A nanobody against the bacterial nucleoid-associated protein CML13_02905

This site poses a mixed chemical problem. A flexible, glycine-rich loop lies beside a helical stretch where acidic side chains sit among greasy ones. A binder has to satisfy charge and bury oily surface at once, with little to grip on the loop except backbone. The target is the nucleoid-associated protein CML13_02905, and the binder is a nanobody whose three variable loops (CDR1 to CDR3) can make the contacts. Everything below, structures and effects on binding alike, was computed from a structure prediction model's view of the interface; nothing was measured. Numbering runs sequentially along each chain shown. "The baseline" is the best design so far, and each round started from it.

Target sequence: MAGVGKLLKQAQKMQKQMEAVQAELSNTILEVSSGGGAINVKINGQGEFQAFKIDPEFLKEDAEFVEETLLAAVQEAATKAKETSEEAMGAVTGGMGGFPGLM
Starting binder sequence: QVQLVESGGGLVQPGGSLRLSCAASGFTFSIAIMAWFRQAPGKEREGVSWLLTQSGPTTYVDSVKDRFTISRHNANNTVYLQMNMLKPEDTAIYYCAAAKTIIGYRRTEAYDYWGQGTQVTVSS

In silico complex, binder last:
């Protein structure tokens, strides 16, 4: 009986920590600079794009080359956001991985 | 101490093929683009092909499109130019170059590092 209440309390702590990390990720801005500064992308830790800046001279290049370069920059930003989120959530779940009361 | 060394040039008949190599050493993560330029006798150095080193996109001058392919071998820091269906007007010294930014990448002045060149001659 005492073990069940202990597990519920630990689960509630983990849920609050996960909610706090998710909120912090939404407010965390990640920046990717590509092409030696020609392309800058901002994305938050939840994978939501915030800003996109492109050097005006680069925009004059062949459309296909510009499109491929921009796609690569966006993909890099999305990967960085995913890695950041996984690291932050991993720290919460890894530090709270079990319910020691059941053991 | 970035260093670029070209190889693979030579004499070839019209319609033939050559593969140029650019061995790079001393590279840092700050290199944004690698390129091939060429200089024909009596002409200015002109761009041929470009490759973004981090992301991979490539582009070409119109006169070599569908005949030349730029590529990179990740394991040995080597950039290649596969040159097919060679024509006499492709005769030139071919140079490998690298730059820290893609801004202005078509111009020779944008490039921080140059190889010494390799001769390609297309002649019957």
């Amino acid at each position: 009986m005492a073990g069940v209440g202990k597990l519920l309390k630990q689960a509630q702590k983990m849920q609050k920590q996960m909610e706090a990390v998710q909120a912090e990720l939404s407010n965390t801005i990640l920046e990717v600079s590509s092409g030696g500064g020609a392309i800058n992308v901002k994305i938050n830790g939840q994978g939501e794009f915030q800003a996109f800046k492109i050097d005006p001279e680069f925009l004059k290049e062949d459309a296909e080359f510009v499109e491929e370069t921009l796609l690569a920059a966006v993909q890099e930003a999305a990967t960085k956001a995913k890695e950041t989120s996984e690291e932050a959530m991993g720290a919460v779940t890894g530090g709270m991985g079990g319910f020691p009361g059941l053991m | 101490q970035v260093q670029l060394v070209e190889s693979g040039g030579g004499l070839v008949q019209p319609g033939g093929s050559l593969r140029l190599s650019c061995a790079a050493s001393g590279f840092t993560f700050s290199i944004a683009i690698m390129a091939w330029f060429r200089q024909a006798p009596g002409k200015e150095r002109e761009g041929v092909s470009w490759l973004l080193t981090q992301s991979g996109p490539t582009t070409y001058v119109d006169s070599v499109k569908d005949r030349f392919t730029i590529s990179r071998h990740n394991a040995n820091n080597t950039v290649y130019l596969q040159m097919n269906m060679l024509k006499p007007e492709d005769t030139a010294i071919y140079y490998c170059a690298a730059a820290k930014t893609i801004i202005g990448y078509r111009r020779t002045e944008a490039y921080d590092y140059w190889g010494q060149g390799t001769q390609v001659t297309v002649s019957s």

Round 1 put phenylalanine in place of Leu52 in CDR2, and asparagine and tyrosine in place of Ile102 and Ile103 in CDR3. The starting binder had no reliable predicted placement, so the old contacts were unknown. The triple variant was predicted to be a weaker binder than the baseline, which stayed as it was. The new pose was equally unreliable, so the contacts offered no explanation.

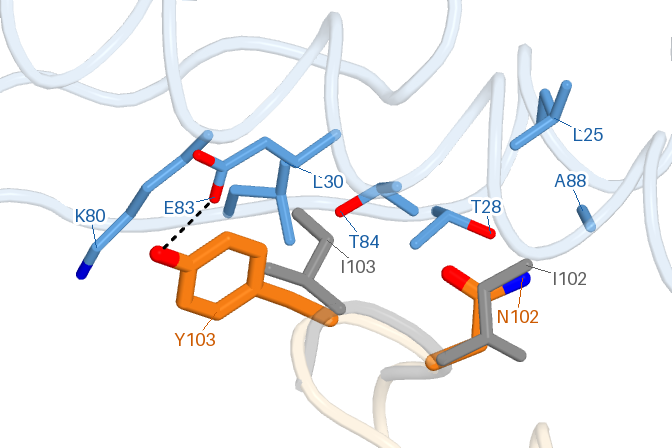
Close-up of asparagine in place of Ile102 and tyrosine in place of Ile103, old side chains gray, new ones orange and target residues Leu25, Leu30, Glu83 and Thr84 among those in blue, with the old binder laid onto the new pose. Here and below, any dashes link polar atoms that lie close in one sampled model; a bond that most other predictions lack is treated as absent in the text.

Round 2 combined glycine in place of Thr59 (CDR2), glycine in place of Thr101 and leucine in place of Ile103 (both CDR3). Again, no old contacts could be trusted. The binder bearing all three was predicted to engage the target less tightly than the baseline did, and was dropped. Its placement was no clearer, leaving the cause open.

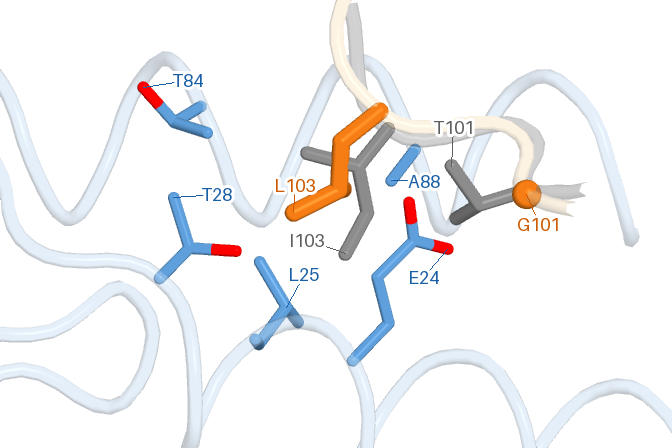
Close-up of leucine in place of Ile103 and glycine in place of Thr101, with target residues Glu24, Leu25, Thr28, Thr84 and Ala88 and the old binder laid onto the new pose.

Round 3 stayed in CDR3, with alanine in place of Ile103 and tryptophan in place of Tyr105, both still without dependable contacts. When it came to this pair, predicted binding got worse, and the baseline stood. Once more there was no trustworthy pose from which to argue a reason.

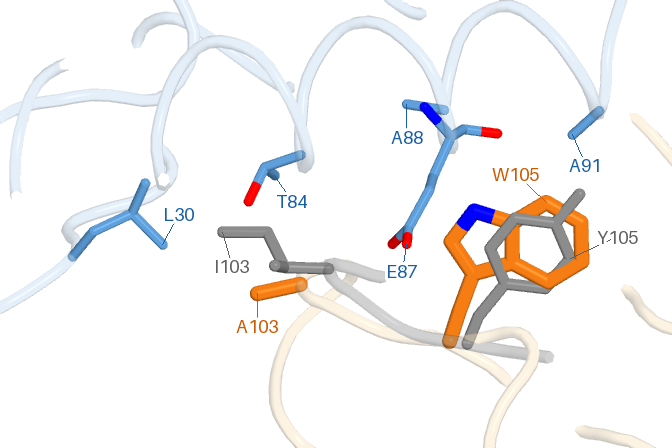
Close-up of tryptophan in place of Tyr105 and alanine in place of Ile103, with target residues Leu30, Thr84, Glu87, Ala88 and Ala91 and the old binder laid onto the new pose.

Round 4 made one substitution, arginine in place of Tyr105. The verdict was greatly improved predicted binding, and Arg105 was carried forward. The interface could now be read: Arg105 formed a salt bridge with the target's Glu61 and lay against its Phe65. The likely reason is charge, since arginine is positive and tyrosine is not.

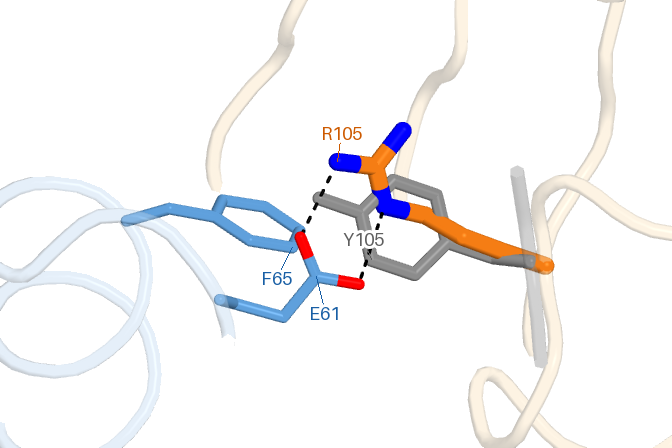
Close-up of arginine in place of Tyr105, with target residues Glu61 and Phe65.

Round 5 put arginine in place of Gly104 and glycine in place of Arg106, on either side of Arg105. Gly104 had only grazed the target's Glu57, and Arg106 its Glu61. Logged, with affinity for the target predicted to have worsened; neither substitution was kept. Arg104 did pair with Glu57, and its backbone hydrogen-bonded to Glu61, but it also sat near the target's Lys60, a like charge. Gly106 made no lasting contact. Elsewhere, Thr101 lost its hold on the glycine loop and Ile103 its contact with the target's Ala38. Those losses may have outweighed the new salt bridge, though the two substitutions cannot be separated.

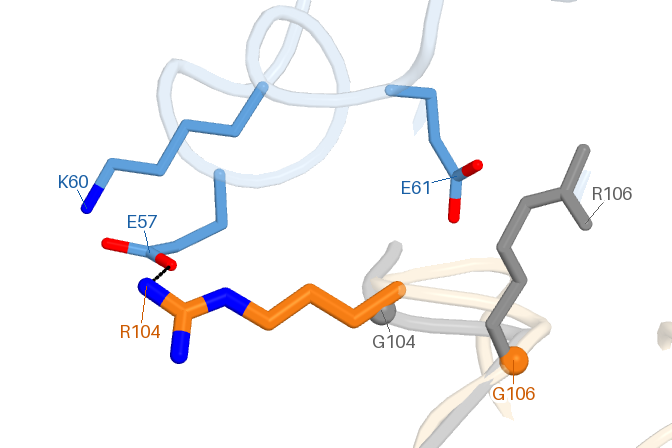
Close-up of arginine in place of Gly104 and glycine in place of Arg106, with target residues Glu57, Lys60 and Glu61 and the old binder laid onto the new pose.

Round 6 tried lysine in place of Leu52, a CDR2 residue resting on the target's Phe65 and Thr69. The variant was no different from the baseline in predicted binding, and leucine stayed. Lys52 kept touching Phe65 and hydrogen-bonded to Thr69, while Pro57 and Thr59 lost contact with Phe65. A polar gain probably offset a loss of packing.

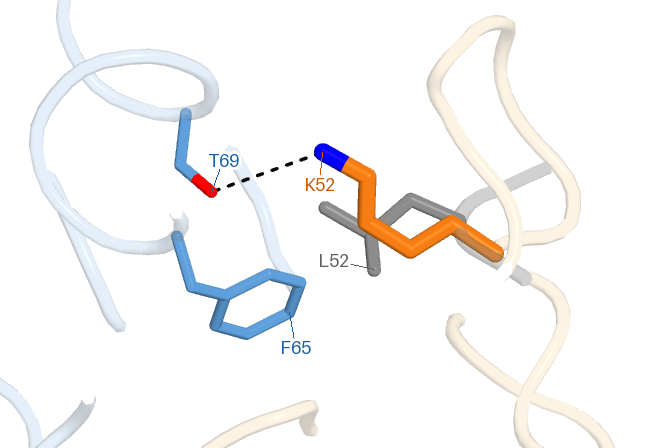
Close-up of lysine in place of Leu52, with target residues Phe65 and Thr69.

Round 7 joined arginine in place of Ser55 (CDR2) to lysine in place of Arg107 (CDR3). Ser55 had made no steady contact; Arg107 had a salt bridge with the target's Glu57. The binder bearing both was predicted to engage the target more tightly than the baseline did, and both were carried forward. Arg55 reached the target's Ala72 and Gln75, hydrogen-bonding to the latter, while Lys107 lost the link to Glu57. The longer side chain at 55 plausibly helped, but the pair was tested together.

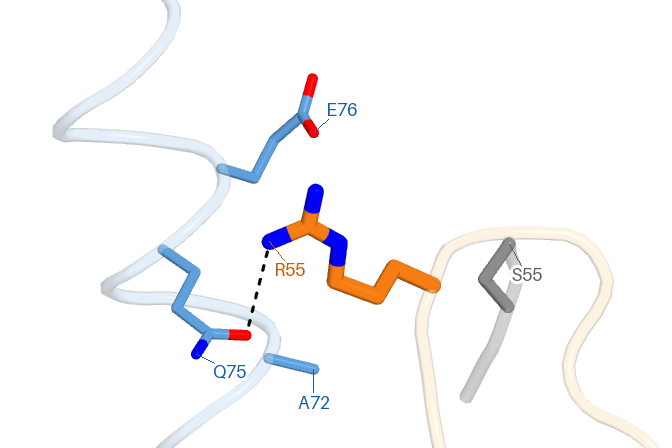
Close-up of arginine in place of Ser55, with target residues Ala72, Gln75 and Glu76.

Round 8 placed proline in place of Gly56, next to Arg55, where glycine just brushed the target's Ala72. Here predicted binding got worse, so glycine stayed. Proline made the same faint contact, but Arg55 lost its hydrogen bond to Gln75. Proline's rigidity may have disturbed its neighbor.

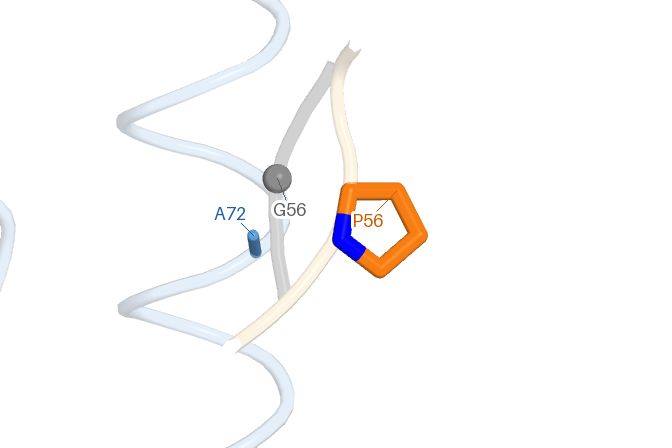
Close-up of proline in place of Gly56, with target residue Ala72.

Round 9 put glycine in place of Ala32, the CDR1 residue seated against the target's Gly35. The verdict was reduced predicted binding, and alanine was retained. Gly32 made only light contact with Gly35 and Gly36, and packing by Leu52, Arg55 and Ile102 thinned out. Having no side chain, glycine likely offered too little surface.

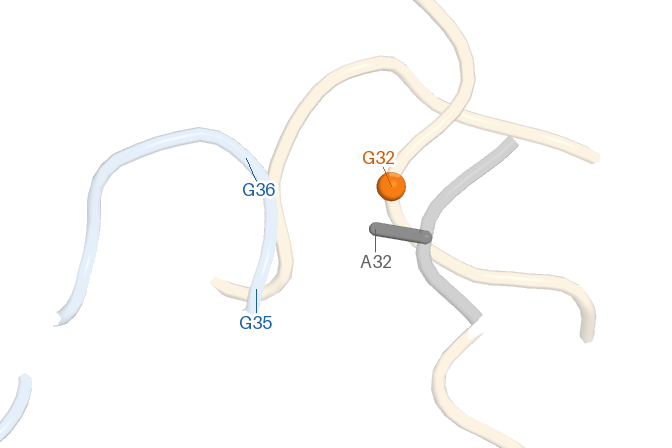
Close-up of glycine in place of Ala32, with target residues Gly35 and Gly36.

Round 10 brought leucine in place of Gln54, lysine in place of Thr59 and tryptophan in place of Arg105. Gln54 had skimmed the loop at Ser33 to Gly35, Thr59 had lain on Phe65, and Arg105 had held Glu61 and Phe65. Logged, with affinity predicted to have worsened greatly; the baseline was unchanged. Leu54 lost its contact and Lys59 kept Phe65. Trp105 still touched both its partners and hydrogen-bonded to Glu61, but could not supply a positive charge. That loss is a plausible cause, not an isolated one.

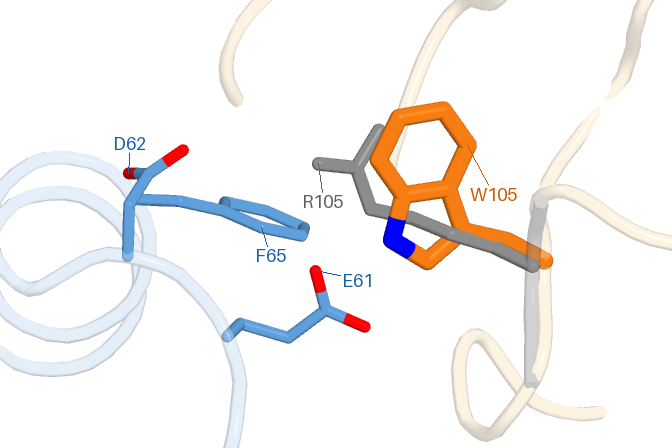
Close-up of tryptophan in place of Arg105, with target residues Glu61, Asp62 and Phe65.

Round 11 tested threonine in place of Arg55, which was then contacting Ala72 and Gln75. The variant was predicted to be a much weaker binder than the baseline, and arginine stayed. Thr55 still met Ala72 but not Gln75, and Pro57 and Ile102 lost packing on Phe65. Threonine is probably too short here, and it carries no charge.

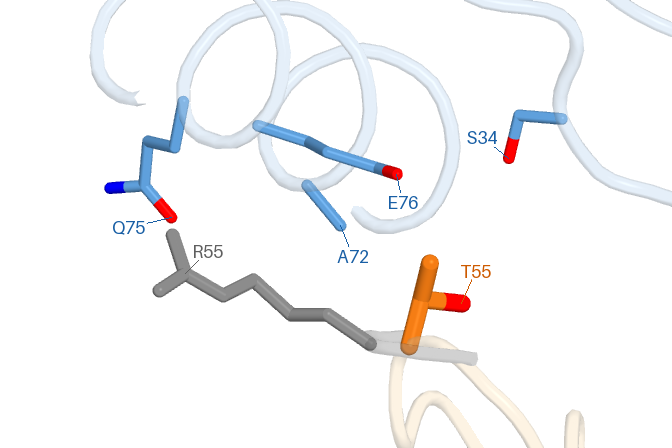
Close-up of threonine in place of Arg55, with target residues Ser34, Ala72, Gln75 and Glu76.

Round 12 returned to glycine in place of Arg106, this time alone; the arginine was now paired with the target's Glu61 and Asp62. The binder bearing Gly106 was predicted to engage the target as tightly as the baseline did, and the baseline was kept. Both salt bridges went, as did Arg55's hydrogen bond to Gln75, while Gln54 gained hydrogen bonds to the loop's backbone. Those gains may have balanced the losses.

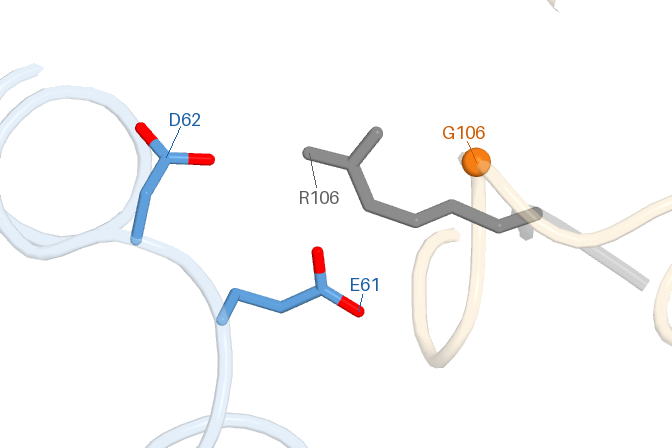
Close-up of glycine in place of Arg106, with target residues Glu61 and Asp62.

Round 13 put lysine in place of Arg55, with its contacts to Ala72 and Gln75. Predicted binding stayed where it was, and arginine remained. Lys55 preserved both contacts, including the hydrogen bond. Lysine is also long and positively charged, which probably explains the match.

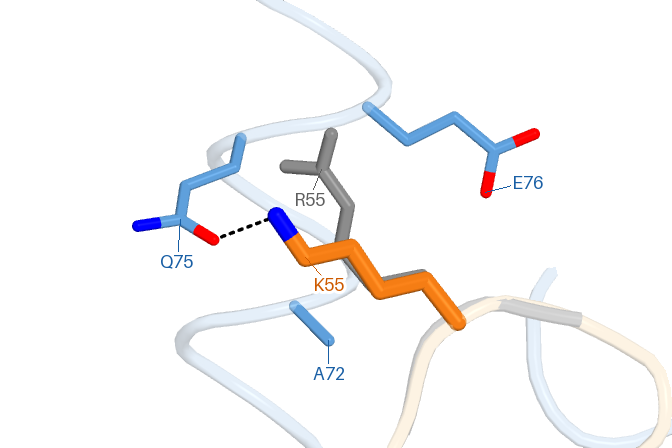
Close-up of lysine in place of Arg55, with target residues Ala72, Gln75 and Glu76.

Round 14 combined phenylalanine in place of Pro57, tryptophan in place of Ile102 and leucine in place of Arg105. Pro57 had rested on Phe65, Glu68 and Thr69; Ile102 had filled a patch formed by Gly35, Ala38, Phe58 and Phe65; Arg105 had its salt bridge with Glu61. The verdict was severely reduced predicted binding, and none was kept. No dependable pose remained. Losing the charge at 105 may have contributed, but the three were not separated.

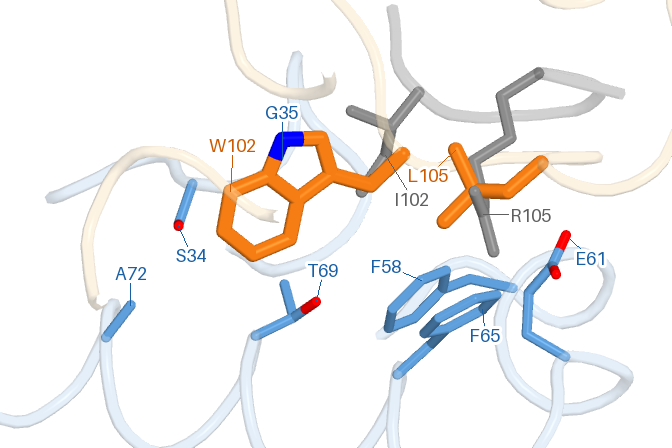
Close-up of tryptophan in place of Ile102 and leucine in place of Arg105, with target residues including Gly35, Phe58, Glu61 and Phe65.

Round 15 put serine in place of Arg55, undoing one earlier substitution. Logged, with affinity predicted to have worsened; arginine stayed. Ser55 only skimmed Ser34 and Ala72 and lost Gln75 altogether, most likely because it is so short.

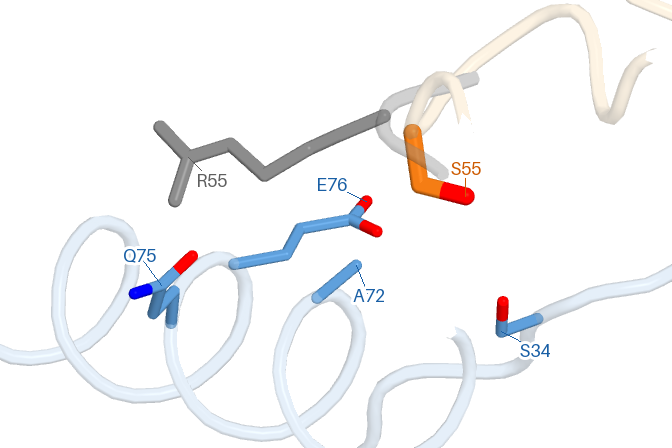
Close-up of serine in place of Arg55, with target residues Ser34, Ala72, Gln75 and Glu76.

Round 16 set glutamine in place of Ala32, lysine in place of Leu52 and phenylalanine in place of Pro57. The old residues touched Gly35, Phe65, and the Phe65, Glu68 and Thr69 group, respectively. The triple variant was predicted to be a stronger binder than the baseline, and all three were carried forward. Gln32 covered Gly35 and Gly36, Lys52 formed a salt bridge with Glu68 and a hydrogen bond to Thr69, and Phe57 lay across Glu64, Phe65 and Glu68. Arg55 also paired with Glu68. Added charge pairing and aromatic surface fit the gain, but no single substitution can claim it.

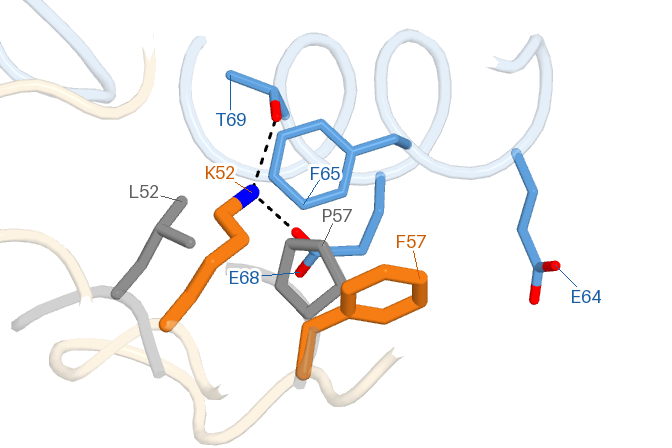
Close-up of phenylalanine in place of Pro57 and lysine in place of Leu52, with target residues Glu64, Phe65, Glu68 and Thr69.

Round 17 placed valine in place of both Thr101 and Ile103. Thr101 had hydrogen-bonded to the backbone of Gly35 and Gly36, and Ile103 had touched Ala38, Asp55 and Glu57. The binder bearing both valines was predicted to engage the target far less tightly than the baseline did, and was dropped. The pose became unreliable. Valine cannot make threonine's side-chain hydrogen bonds, a possible cause.

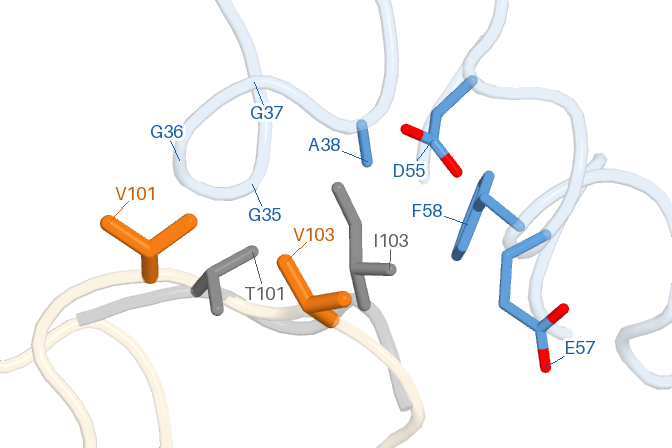
Close-up of valine in place of Ile103 and of Thr101, with target residues including Gly35, Gly36, Ala38 and Glu57 and the variant laid onto the earlier design's pose.

Round 18 put serine in place of Thr101 and threonine in place of Ile102, the latter packed among Gly35, Ala38, Phe58, Phe65 and Thr69. Predicted binding got much worse, and neither was kept. Ser101 held its old contacts, whereas Thr102 lost Ala38, Phe58 and Thr69. The more polar side chain at 102 is therefore the likelier problem, though not a proven one.

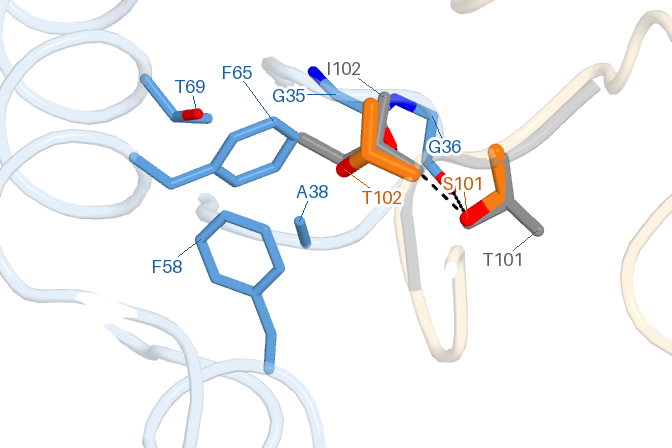
Close-up of threonine in place of Ile102 and serine in place of Thr101, with target residues Gly35, Gly36, Ala38, Phe58, Phe65 and Thr69.

Round 19 put glutamine in place of Arg105 and leucine in place of Arg106. Arg105 had been bridging Glu61 and Asp62, and Arg106 had paired with Asp62. The verdict was severely reduced predicted binding, and both arginines stayed. The placement was lost. Two positive charges facing acids had been removed, which probably mattered.

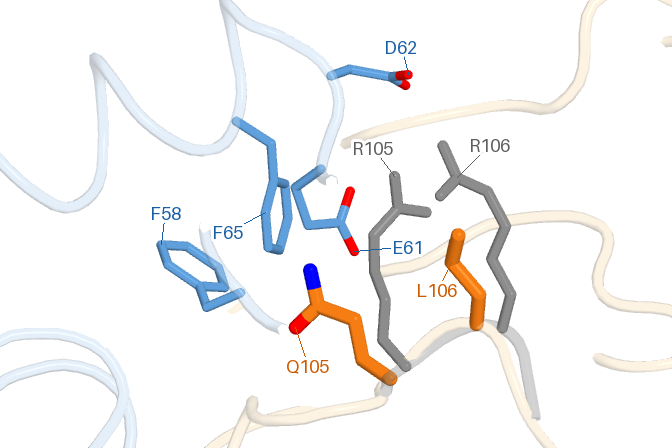
Close-up of glutamine in place of Arg105 and leucine in place of Arg106, with target residues Phe58, Glu61, Asp62 and Phe65 and the variant laid onto the earlier design's pose.

The best design overall was therefore the one from round 16, carrying Gln32, Lys52, Arg55, Phe57, Arg105 and Lys107. It was predicted to bind far better than the start, through an interface modelled with moderate confidence.

Final binder sequence: QVQLVESGGGLVQPGGSLRLSCAASGFTFSIQIMAWFRQAPGKEREGVSWLKTQRGFTTYVDSVKDRFTISRHNANNTVYLQMNMLKPEDTAIYYCAAAKTIIGRRKTEAYDYWGQGTQVTVSS

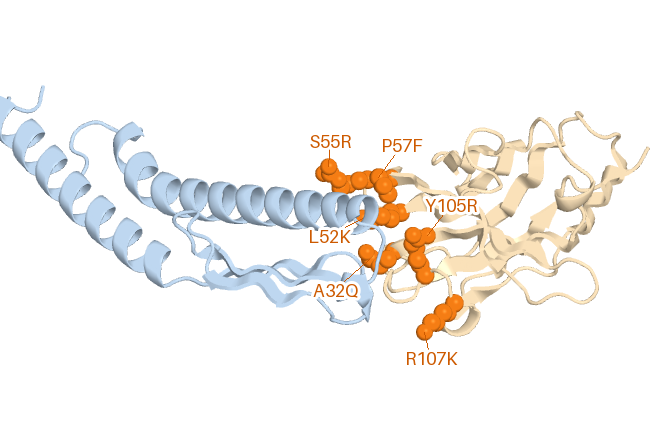
The whole final complex, target pale blue and binder pale orange, with the side chains that differ from the start as orange spheres.

What this target wants, as far as the predictions favor anything, is positive charge around a greasy core. Position 105 favors arginine facing Glu61 and Asp62; tyrosine was much worse in a direct swap, and tryptophan, leucine and glutamine all fell short in combinations. Position 55 favors a long, positive side chain: arginine and lysine were equivalent, while serine and threonine, each tested alone, did worse. Position 106 is more forgiving, since glycine alone cost nothing on an earlier baseline.

In the core, the predictions favor keeping isoleucine at 102, against Phe58 and Phe65, and threonine at 101, holding the loop's backbone. Isoleucine at 103 also looks worth keeping. Every replacement at these three positions did worse, but always in company, so the evidence is suggestive. Lysine at 52 was neutral alone and part of a gain alongside glutamine at 32 and phenylalanine at 57, so those three are best treated as a set. The changes to avoid are glycine at 32, proline at 56 and, with less certainty, arginine at 104 near Lys60.